Q: The target is the cell wall-active antibiotics response LiaF-like C-terminal domain-containing protein from Sphaerimonospora thailandensis.

Target sequence: MNGIPKKTGRFVWHPVGAVQIGDYAVSVGEGRLDLSDLALGPGARVRFNASVSVGQLTVIVPATARVEVHGYARLGEVKIGHRVEDGTGVRFDRVLEPEVTGTSDAPTIELHVRAGIGDVEVRPAA

Starting nanobody, numbered sequentially: QVQLVETGGGLVQPGGSLRLSCTASGFTISSKFMTWYRQAPGKQRELVAVILSSGRYSNYTDSVRGRFTISRDNTKNMVYLQMNSLKPEDTAVYYCNVNGSESWGQGTQVTVSS

The predicted pose of the binder on its target:
Amino acid sequence: MNGIPKKTGRFVWHPVGAVQIGDYAVSVGEGRLDLSDLALGPGARVRFNASVSVGQLTVIVPATARVEVHGYARLGEVKIGHRVEDGTGVRFDRVLEPEVTGTSDAPTIELHVRAGIGDVEVRPAA
Amino acid sequence: QVQLVETGGGLVQPGGSLRLSCTASGFTISSKFMTWYRQAPGKQRELVAVILSSGRYSNYTDSVRGRFTISRDNTKNMVYLQMNSLKPEDTAVYYCNVNGSESWGQGTQVTVSS
């Protein structure tokens, strides 16, 4: 590790529409990806990738979507909802079901979260 | 105001040891990952060690692995760097950092002379 990585610090993203679906990354620091206001139509399926090389990553997901979480940490922990796995080479996959709307038309978010050295949390919006 | 104060630097012979301390004020470190950086004369600041919020996981740049140990005491709001088997190449100003922030303290000078 030489010099200060270019994406260092605290980054907060709040995607609301289709143009902002995609990849979000932090080199060293803290990332917060807040999907709670993401506008998705019935039956839509979208993919987000979020990563941190060193540090912390939090993803907040809407309670109205089915969220397929694929979590990975080379060293650290992955928390999805109330479940936590930690250690080395952690791979933790979990589906968060929608809480407040009918599930037959609920949109799906395929969410891939990764940490090199760090902690990842995926939680529903309050 | 967020402040980080580094202490414990000094002059030491090669092969010696030093323990650096970082005192945080204006915030609690218990939910934050903490890092040590160093900057040698004429060089860019480089990451040395990282410790995650729980203290259970840490990592190091290759040149210090096995010689340096980062630790934290969340109840005292402090982070430490134990530096053993010091080499002239370790000569630098050492800084602690919170969550990858852009804010820096004054640092503490470590000089390994031979």

A: The structures and outcomes here are all computed predictions, and none rests on a binding measurement.

Q: The binder's Val50, in CDR2, rests against the target's Val54 and Ile117. What does V50L do?

A: The mutant ranks worse than the parent, the best design so far, and gets no reliable placement on the target. Leucine is also hydrophobic, but it is longer and branches farther out, so it may fit this spot less neatly.

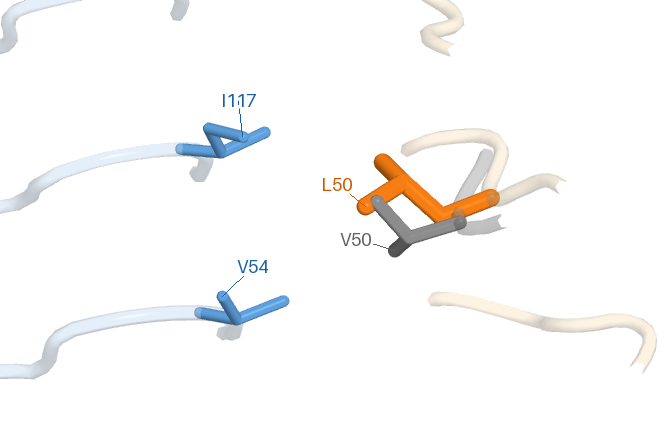
V50L beside the target's Val54 and Ile117, with the old side chain gray, the new one orange and target residues blue. In every panel, a dashed line is a polar contact in that particular model; a bond that most other predictions lack is treated as absent in the text.

Q: And V50G, which removes the side chain touching those target residues?

A: Predicted affinity is lower, and the binding mode is uncertain. Glycine probably leaves a gap and loosens the backbone. The parent keeps Val50.

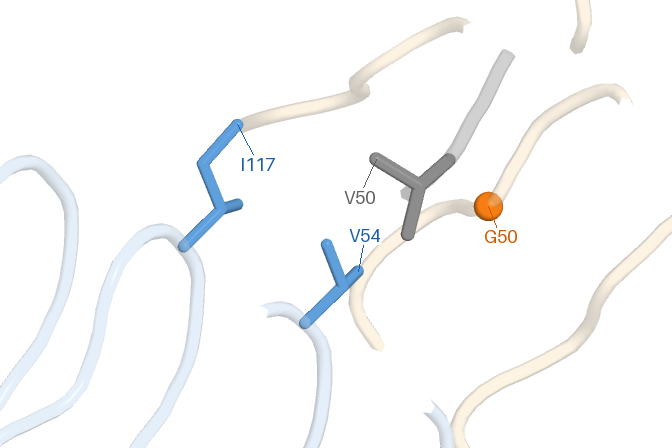
V50G with the target's Val54 and Ile117.

Q: Arg56 in the binder's CDR2 forms a salt bridge with the target's Asp86. How does R56K fare?

A: It ranks better and becomes the parent. Lysine keeps the salt bridge, and elsewhere the binder's Asn99 gains a hydrogen bond to the target's Gln56. The slimmer cation may let the binder settle a little differently, though the bridge alone does not explain the gain.

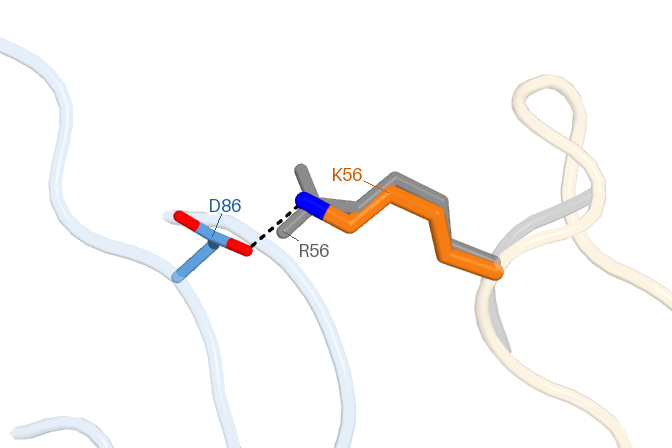
R56K with the target's Asp86.

Q: The binder's neighboring Tyr57 lies against the target's Leu75, Gly76 and Gly87, and hydrogen-bonds to Asp86 and the Gly87 backbone. What happens with Y57Q?

A: This mutant is expected to be a far weaker binder, and no dependable pose emerges. Glutamine can form hydrogen bonds, but it lacks the broad ring that probably suits the exposed backbone of a glycine-rich loop.

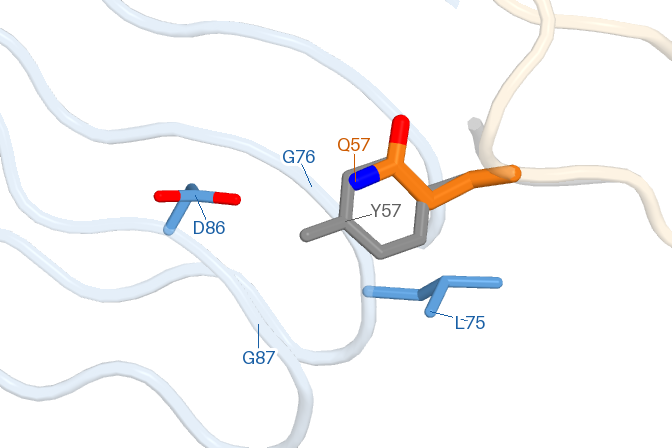
Y57Q laid onto the earlier design's pose, with the target's Leu75, Gly76, Asp86 and Gly87.

Q: What about Y57N, a shorter amide in place of that ring and its hydrogen bonds?

A: It too ranks far worse, with its position on the target unresolved. Asparagine likely offers neither the surface nor the reach of tyrosine, so Tyr57 stays.

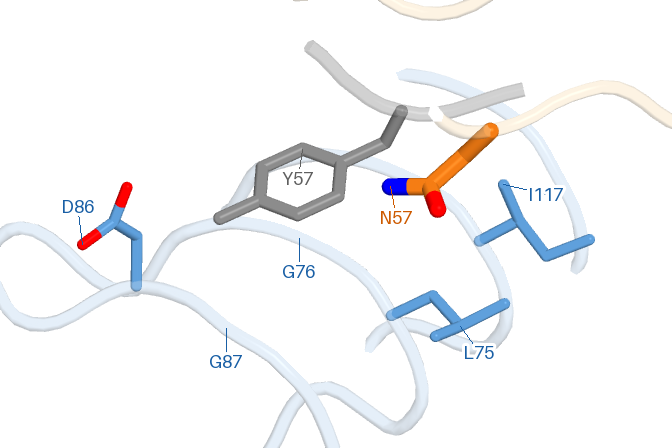
Y57N with the target's Leu75, Gly76, Asp86, Gly87 and Ile117.

Q: Back at the binder's Val50, which meets the target's Val54 and Ile117, what comes of V50Y?

A: Predicted affinity is far lower, and the complex cannot be modelled with confidence. The ring is probably too bulky. Taken with leucine and glycine, this suggests a space about the size of valine.

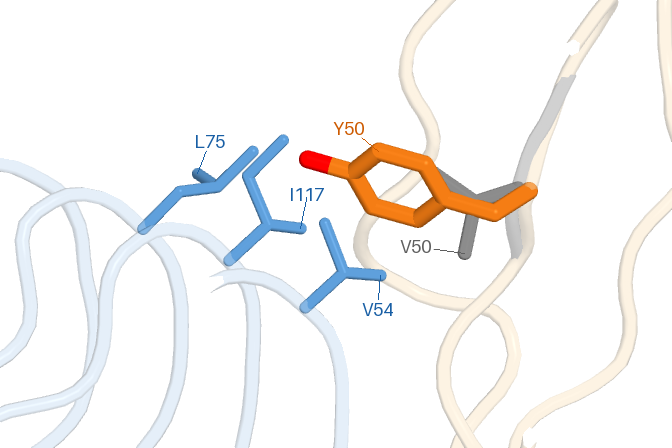
V50Y laid onto the earlier design's pose, with the target's Val54, Leu75 and Ile117.

Q: In CDR3, the binder's Gly100 makes a backbone-to-backbone hydrogen bond with the target's Gly9. What is the effect of G100S?

A: The mutant ranks worse and has no trustworthy pose. Even a small side chain may hinder the close approach of the backbones, or disfavor a loop shape that glycine allows.

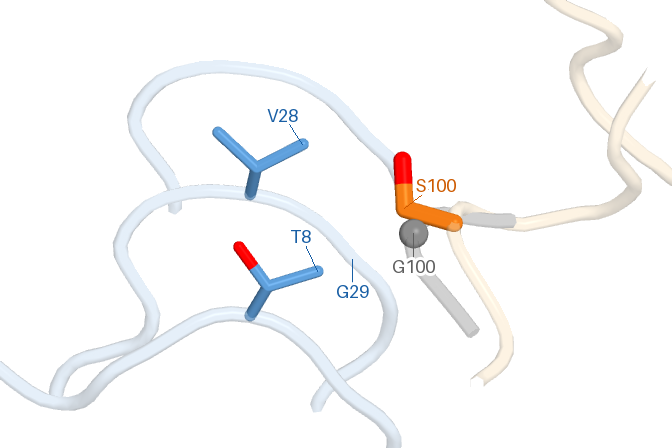
G100S with the target's Thr8, Val28 and Gly29.

Q: How about G100D, at the same backbone link to the target's Gly9?

A: A far weaker binder is expected, with no clear docking arrangement. Aspartate presumably brings the same trouble as serine, plus a charge that is costly to shield from water.

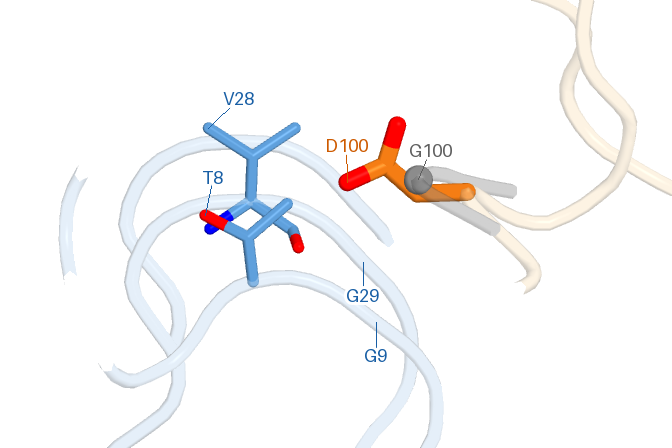
G100D with the target's Thr8, Gly9, Val28 and Gly29.

Q: The binder's Asn99, also in CDR3, hydrogen-bonds to the target's Glu30 and Gln56. Where does N99S land?

A: Predicted affinity is higher, and the edit is carried forward. Serine gives up the bond to Gln56, but keeps the one to Glu30 and now nestles against that residue. The binder's framework Trp104 also regains a contact with the target's Ile4 seen in the starting design. A short hydroxyl is a good partner for a carboxylate and may allow a closer fit.

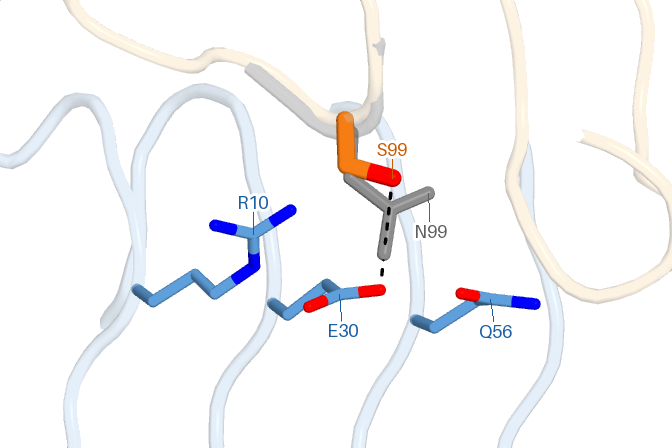
N99S with the target's Arg10, Glu30 and Gln56.

Q: Phe33 in the binder's CDR1 covers the target's Val28, Gly29, Val54, Gly55 and Gln56. What does F33P do?

A: It ranks far worse, and the prediction finds no convincing pose. Valines and glycines offer a shallow, largely nonpolar bed for a flat ring. Proline probably cannot cover it, and also constrains the backbone.

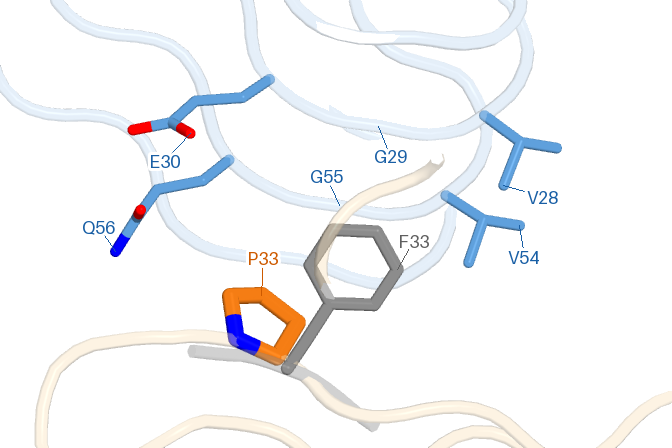
F33P with the target's Val28, Gly29, Glu30, Val54, Gly55 and Gln56.

Q: The binder's Glu102, in CDR3, only grazes the target's Thr8. What follows from E102L?

A: The mutant is expected to be a stronger binder and takes over as parent. Leucine sits properly against Thr8. It likely supplies a nonpolar partner for the threonine methyl group, where glutamate prefers to stay in water.

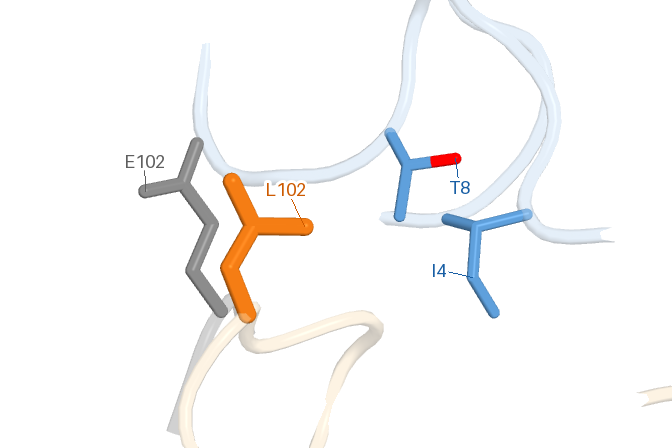
E102L with the target's Ile4 and Thr8.

Q: With that leucine resting on the target's Thr8, how does L102Y compare?

A: It ranks worse, so Leu102 remains. Tyrosine keeps the contact with Thr8 and adds a hydrogen bond to its backbone, so the contacts do not account for the decline. The new bond may not repay the cost of taking polar groups out of water.

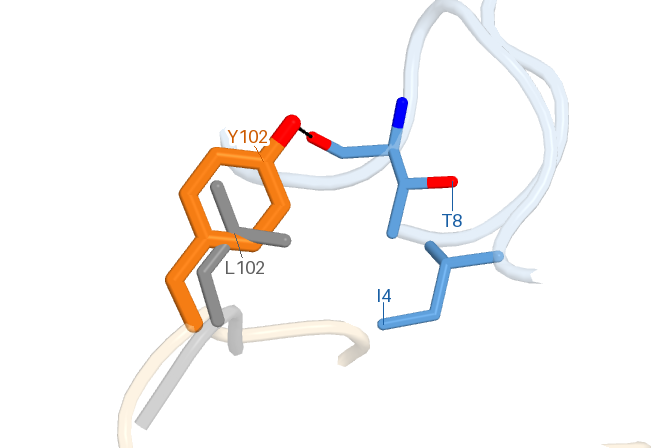
L102Y with the target's Ile4 and Thr8.

Q: What is predicted for G100H, where the binder's glycine bonds to the backbone of the target's Gly9?

A: Predicted affinity is far lower, and the placement is unreliable. Serine, aspartate and histidine differ chemically yet all lose ground, which suggests that having a side chain here is itself the problem.

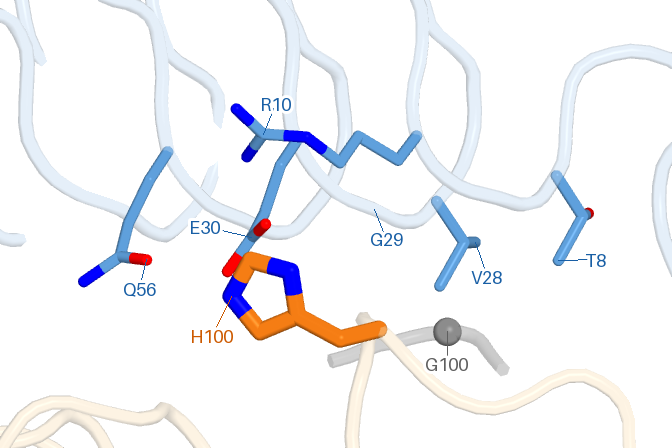
G100H laid onto the earlier design's pose, with the target's Thr8, Arg10, Val28, Gly29, Glu30 and Gln56.

Q: F33Y adds a hydroxyl to the binder ring lying across the target's Val28, Gly29 and Val54 through Gln56. What is the result?

A: The mutant ranks far worse, with no well-defined binding mode. Keeping an aromatic ring is apparently not enough. The hydroxyl may crowd the target or end up buried without a partner.

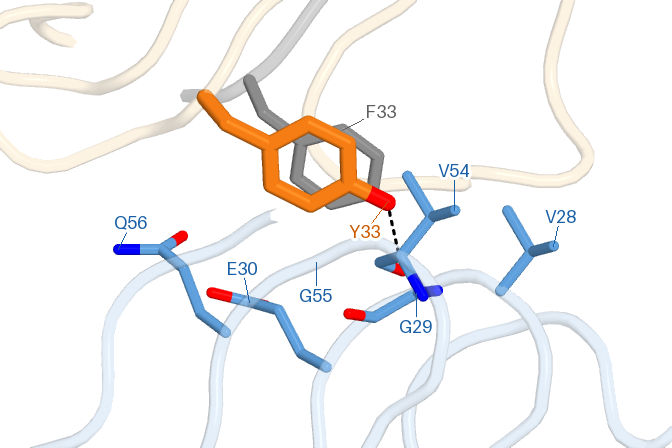
F33Y with the target's Val28, Gly29, Glu30, Val54, Gly55 and Gln56.

Q: Ser31 in the binder's CDR1 has a backbone hydrogen bond to the target's Gln56. How does S31K turn out?

A: It is expected to be a far weaker binder. Lysine makes no consistent contact with the target, and the backbone bond between the binder's framework Arg45 and the target's Gly3 also disappears. Changes at such separate sites suggest that the binder shifts, though why lysine would cause this is unclear.

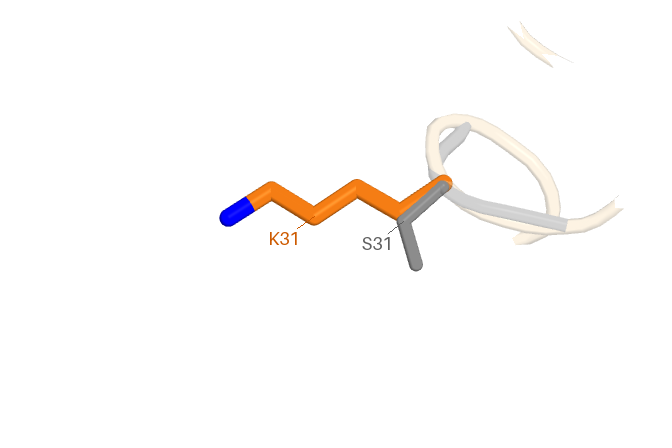
S31K with the old binder laid onto the new pose, where no target residue is close enough to be drawn.

Q: And F33R, replacing the binder's ring over the target's valines, glycines and Gln56?

A: Predicted affinity is far lower, and no pose is credible. A flexible, charged side chain probably suits this nonpolar patch poorly. With proline and tyrosine also falling well short, the site seems to need both the shape and the nonpolar character of phenylalanine.

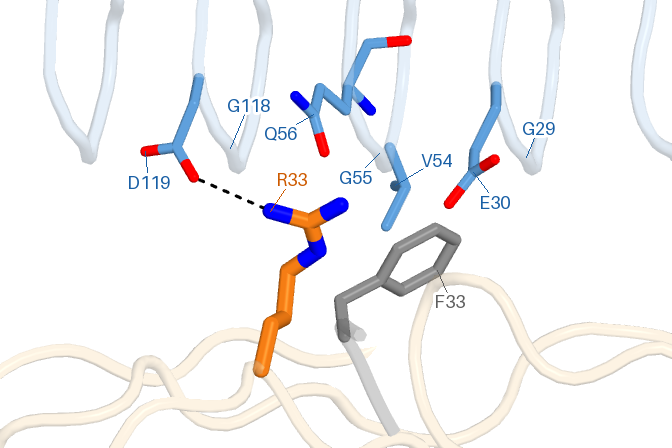
F33R with the target's Gly29, Glu30, Val54, Gly55, Gln56, Gly118 and Asp119.

Q: The binder's Tyr57 still touches the target's Leu75, Gly76, Asp86 and Gly87, hydrogen-bonding to Asp86 and the Gly87 backbone. What does Y57K give?

A: It ranks far worse and cannot be placed with any certainty. Lysine could in principle pair with Asp86, but like the amides it lacks the ring. Tyrosine's value probably lies in combining a flat surface with a well-positioned hydroxyl.

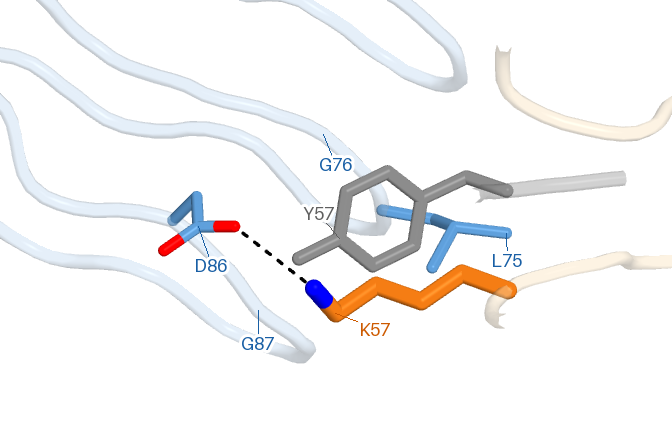
Y57K with the target's Leu75, Gly76, Asp86 and Gly87.

Q: Asn59 in the binder's CDR2 leans on the target's Ile117. What about N59W?

A: This mutant ranks better and is the new parent. Tryptophan contacts the same Ile117, so the gain probably comes from the quality of that contact. A broad indole can cover a hydrophobic side chain more fully than a small polar amide can.

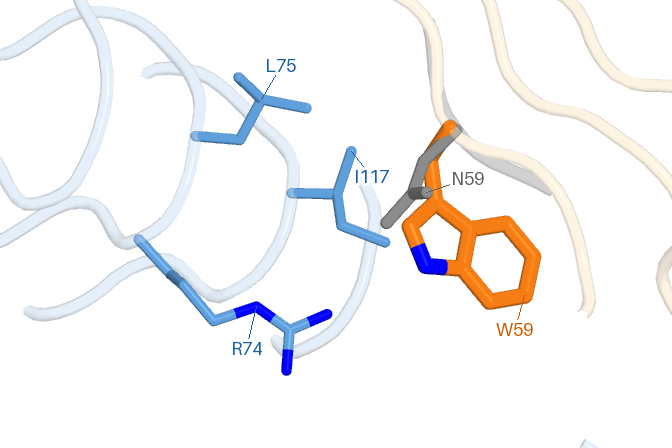
N59W with the target's Arg74, Leu75 and Ile117.

Q: The binder's Leu52, also in CDR2, sits against the target's Ile117 and Gly118. How does L52Y do?

A: A far weaker binder is expected, and its docking is left in doubt. The longer, rigid ring may not fit where leucine does. Positions facing the same Ile117 can evidently differ in how much bulk they accept.

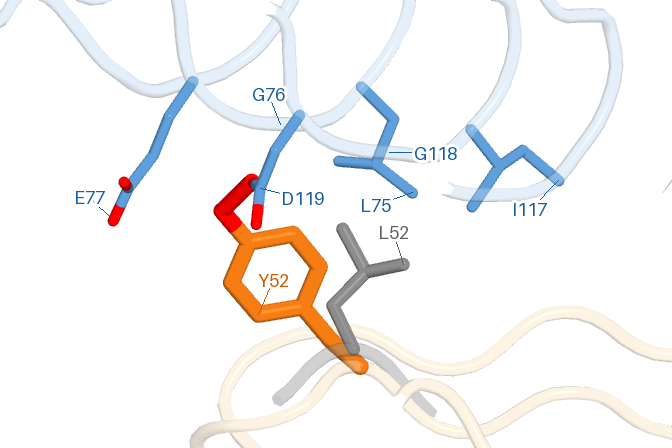
L52Y with the target's Leu75, Gly76, Glu77, Ile117, Gly118 and Asp119.

Q: Which design is the best overall?

A: The one carrying R56K, N99S, E102L and N59W. It ranks far better than the start, and its interface is predicted with confidence.

Final sequence: QVQLVETGGGLVQPGGSLRLSCTASGFTISSKFMTWYRQAPGKQRELVAVILSSGKYSWYTDSVRGRFTISRDNTKNMVYLQMNSLKPEDTAVYYCNVSGSLSWGQGTQVTVSS

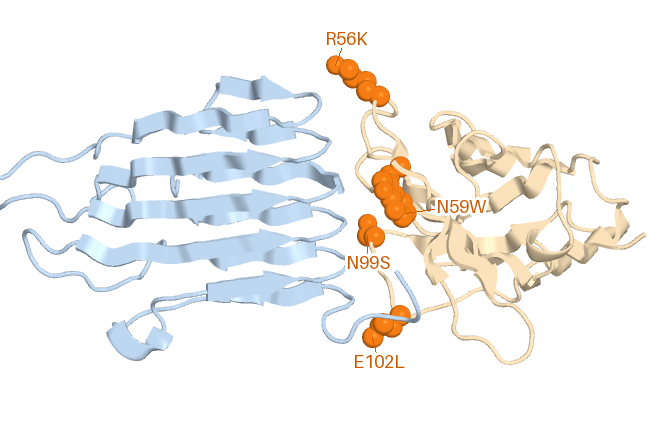
The whole final complex, with the target pale blue, the binder pale orange and the side chains that differ from the start as orange spheres.

Q: What does this target want from a binder?

A: The predictions favor closely fitted side chains over its valine- and glycine-rich loops. On the binder, that means Phe33 across the target's Val28, Gly29 and Val54 through Gln56, Val50 against Val54, and Leu52 against Ile117 and Gly118. The binder's Tyr57 supplies both a ring and hydrogen bonds around the target's Leu75, Gly76, Asp86 and Gly87. Glycine is favored at binder position 100, for the backbone link to the target's Gly9, and serine at 31, for the backbone bond to its Gln56.

The target's acids are best met by the binder's Lys56 at Asp86 and its small Ser99 at Glu30. Added hydrophobic surface is favored at binder positions 59 and 102, with tryptophan on the target's Ile117 and leucine on its Thr8. In the final model, the binder's Lys32 also pairs with the target's Glu30, and framework residues Tyr37, Gln44, Arg45, Leu47 and Trp104 hold the target's N-terminal segment, though no edit probes these positions.

In the binder, the predictions argue against resizing Val50, adding a side chain at 100, replacing Phe33 even with tyrosine, or trading the Tyr57 ring for an amide or lysine. They also disfavor lysine at 31 and tyrosine at 52 or 102. Fit appears to matter more than an extra hydrogen bond.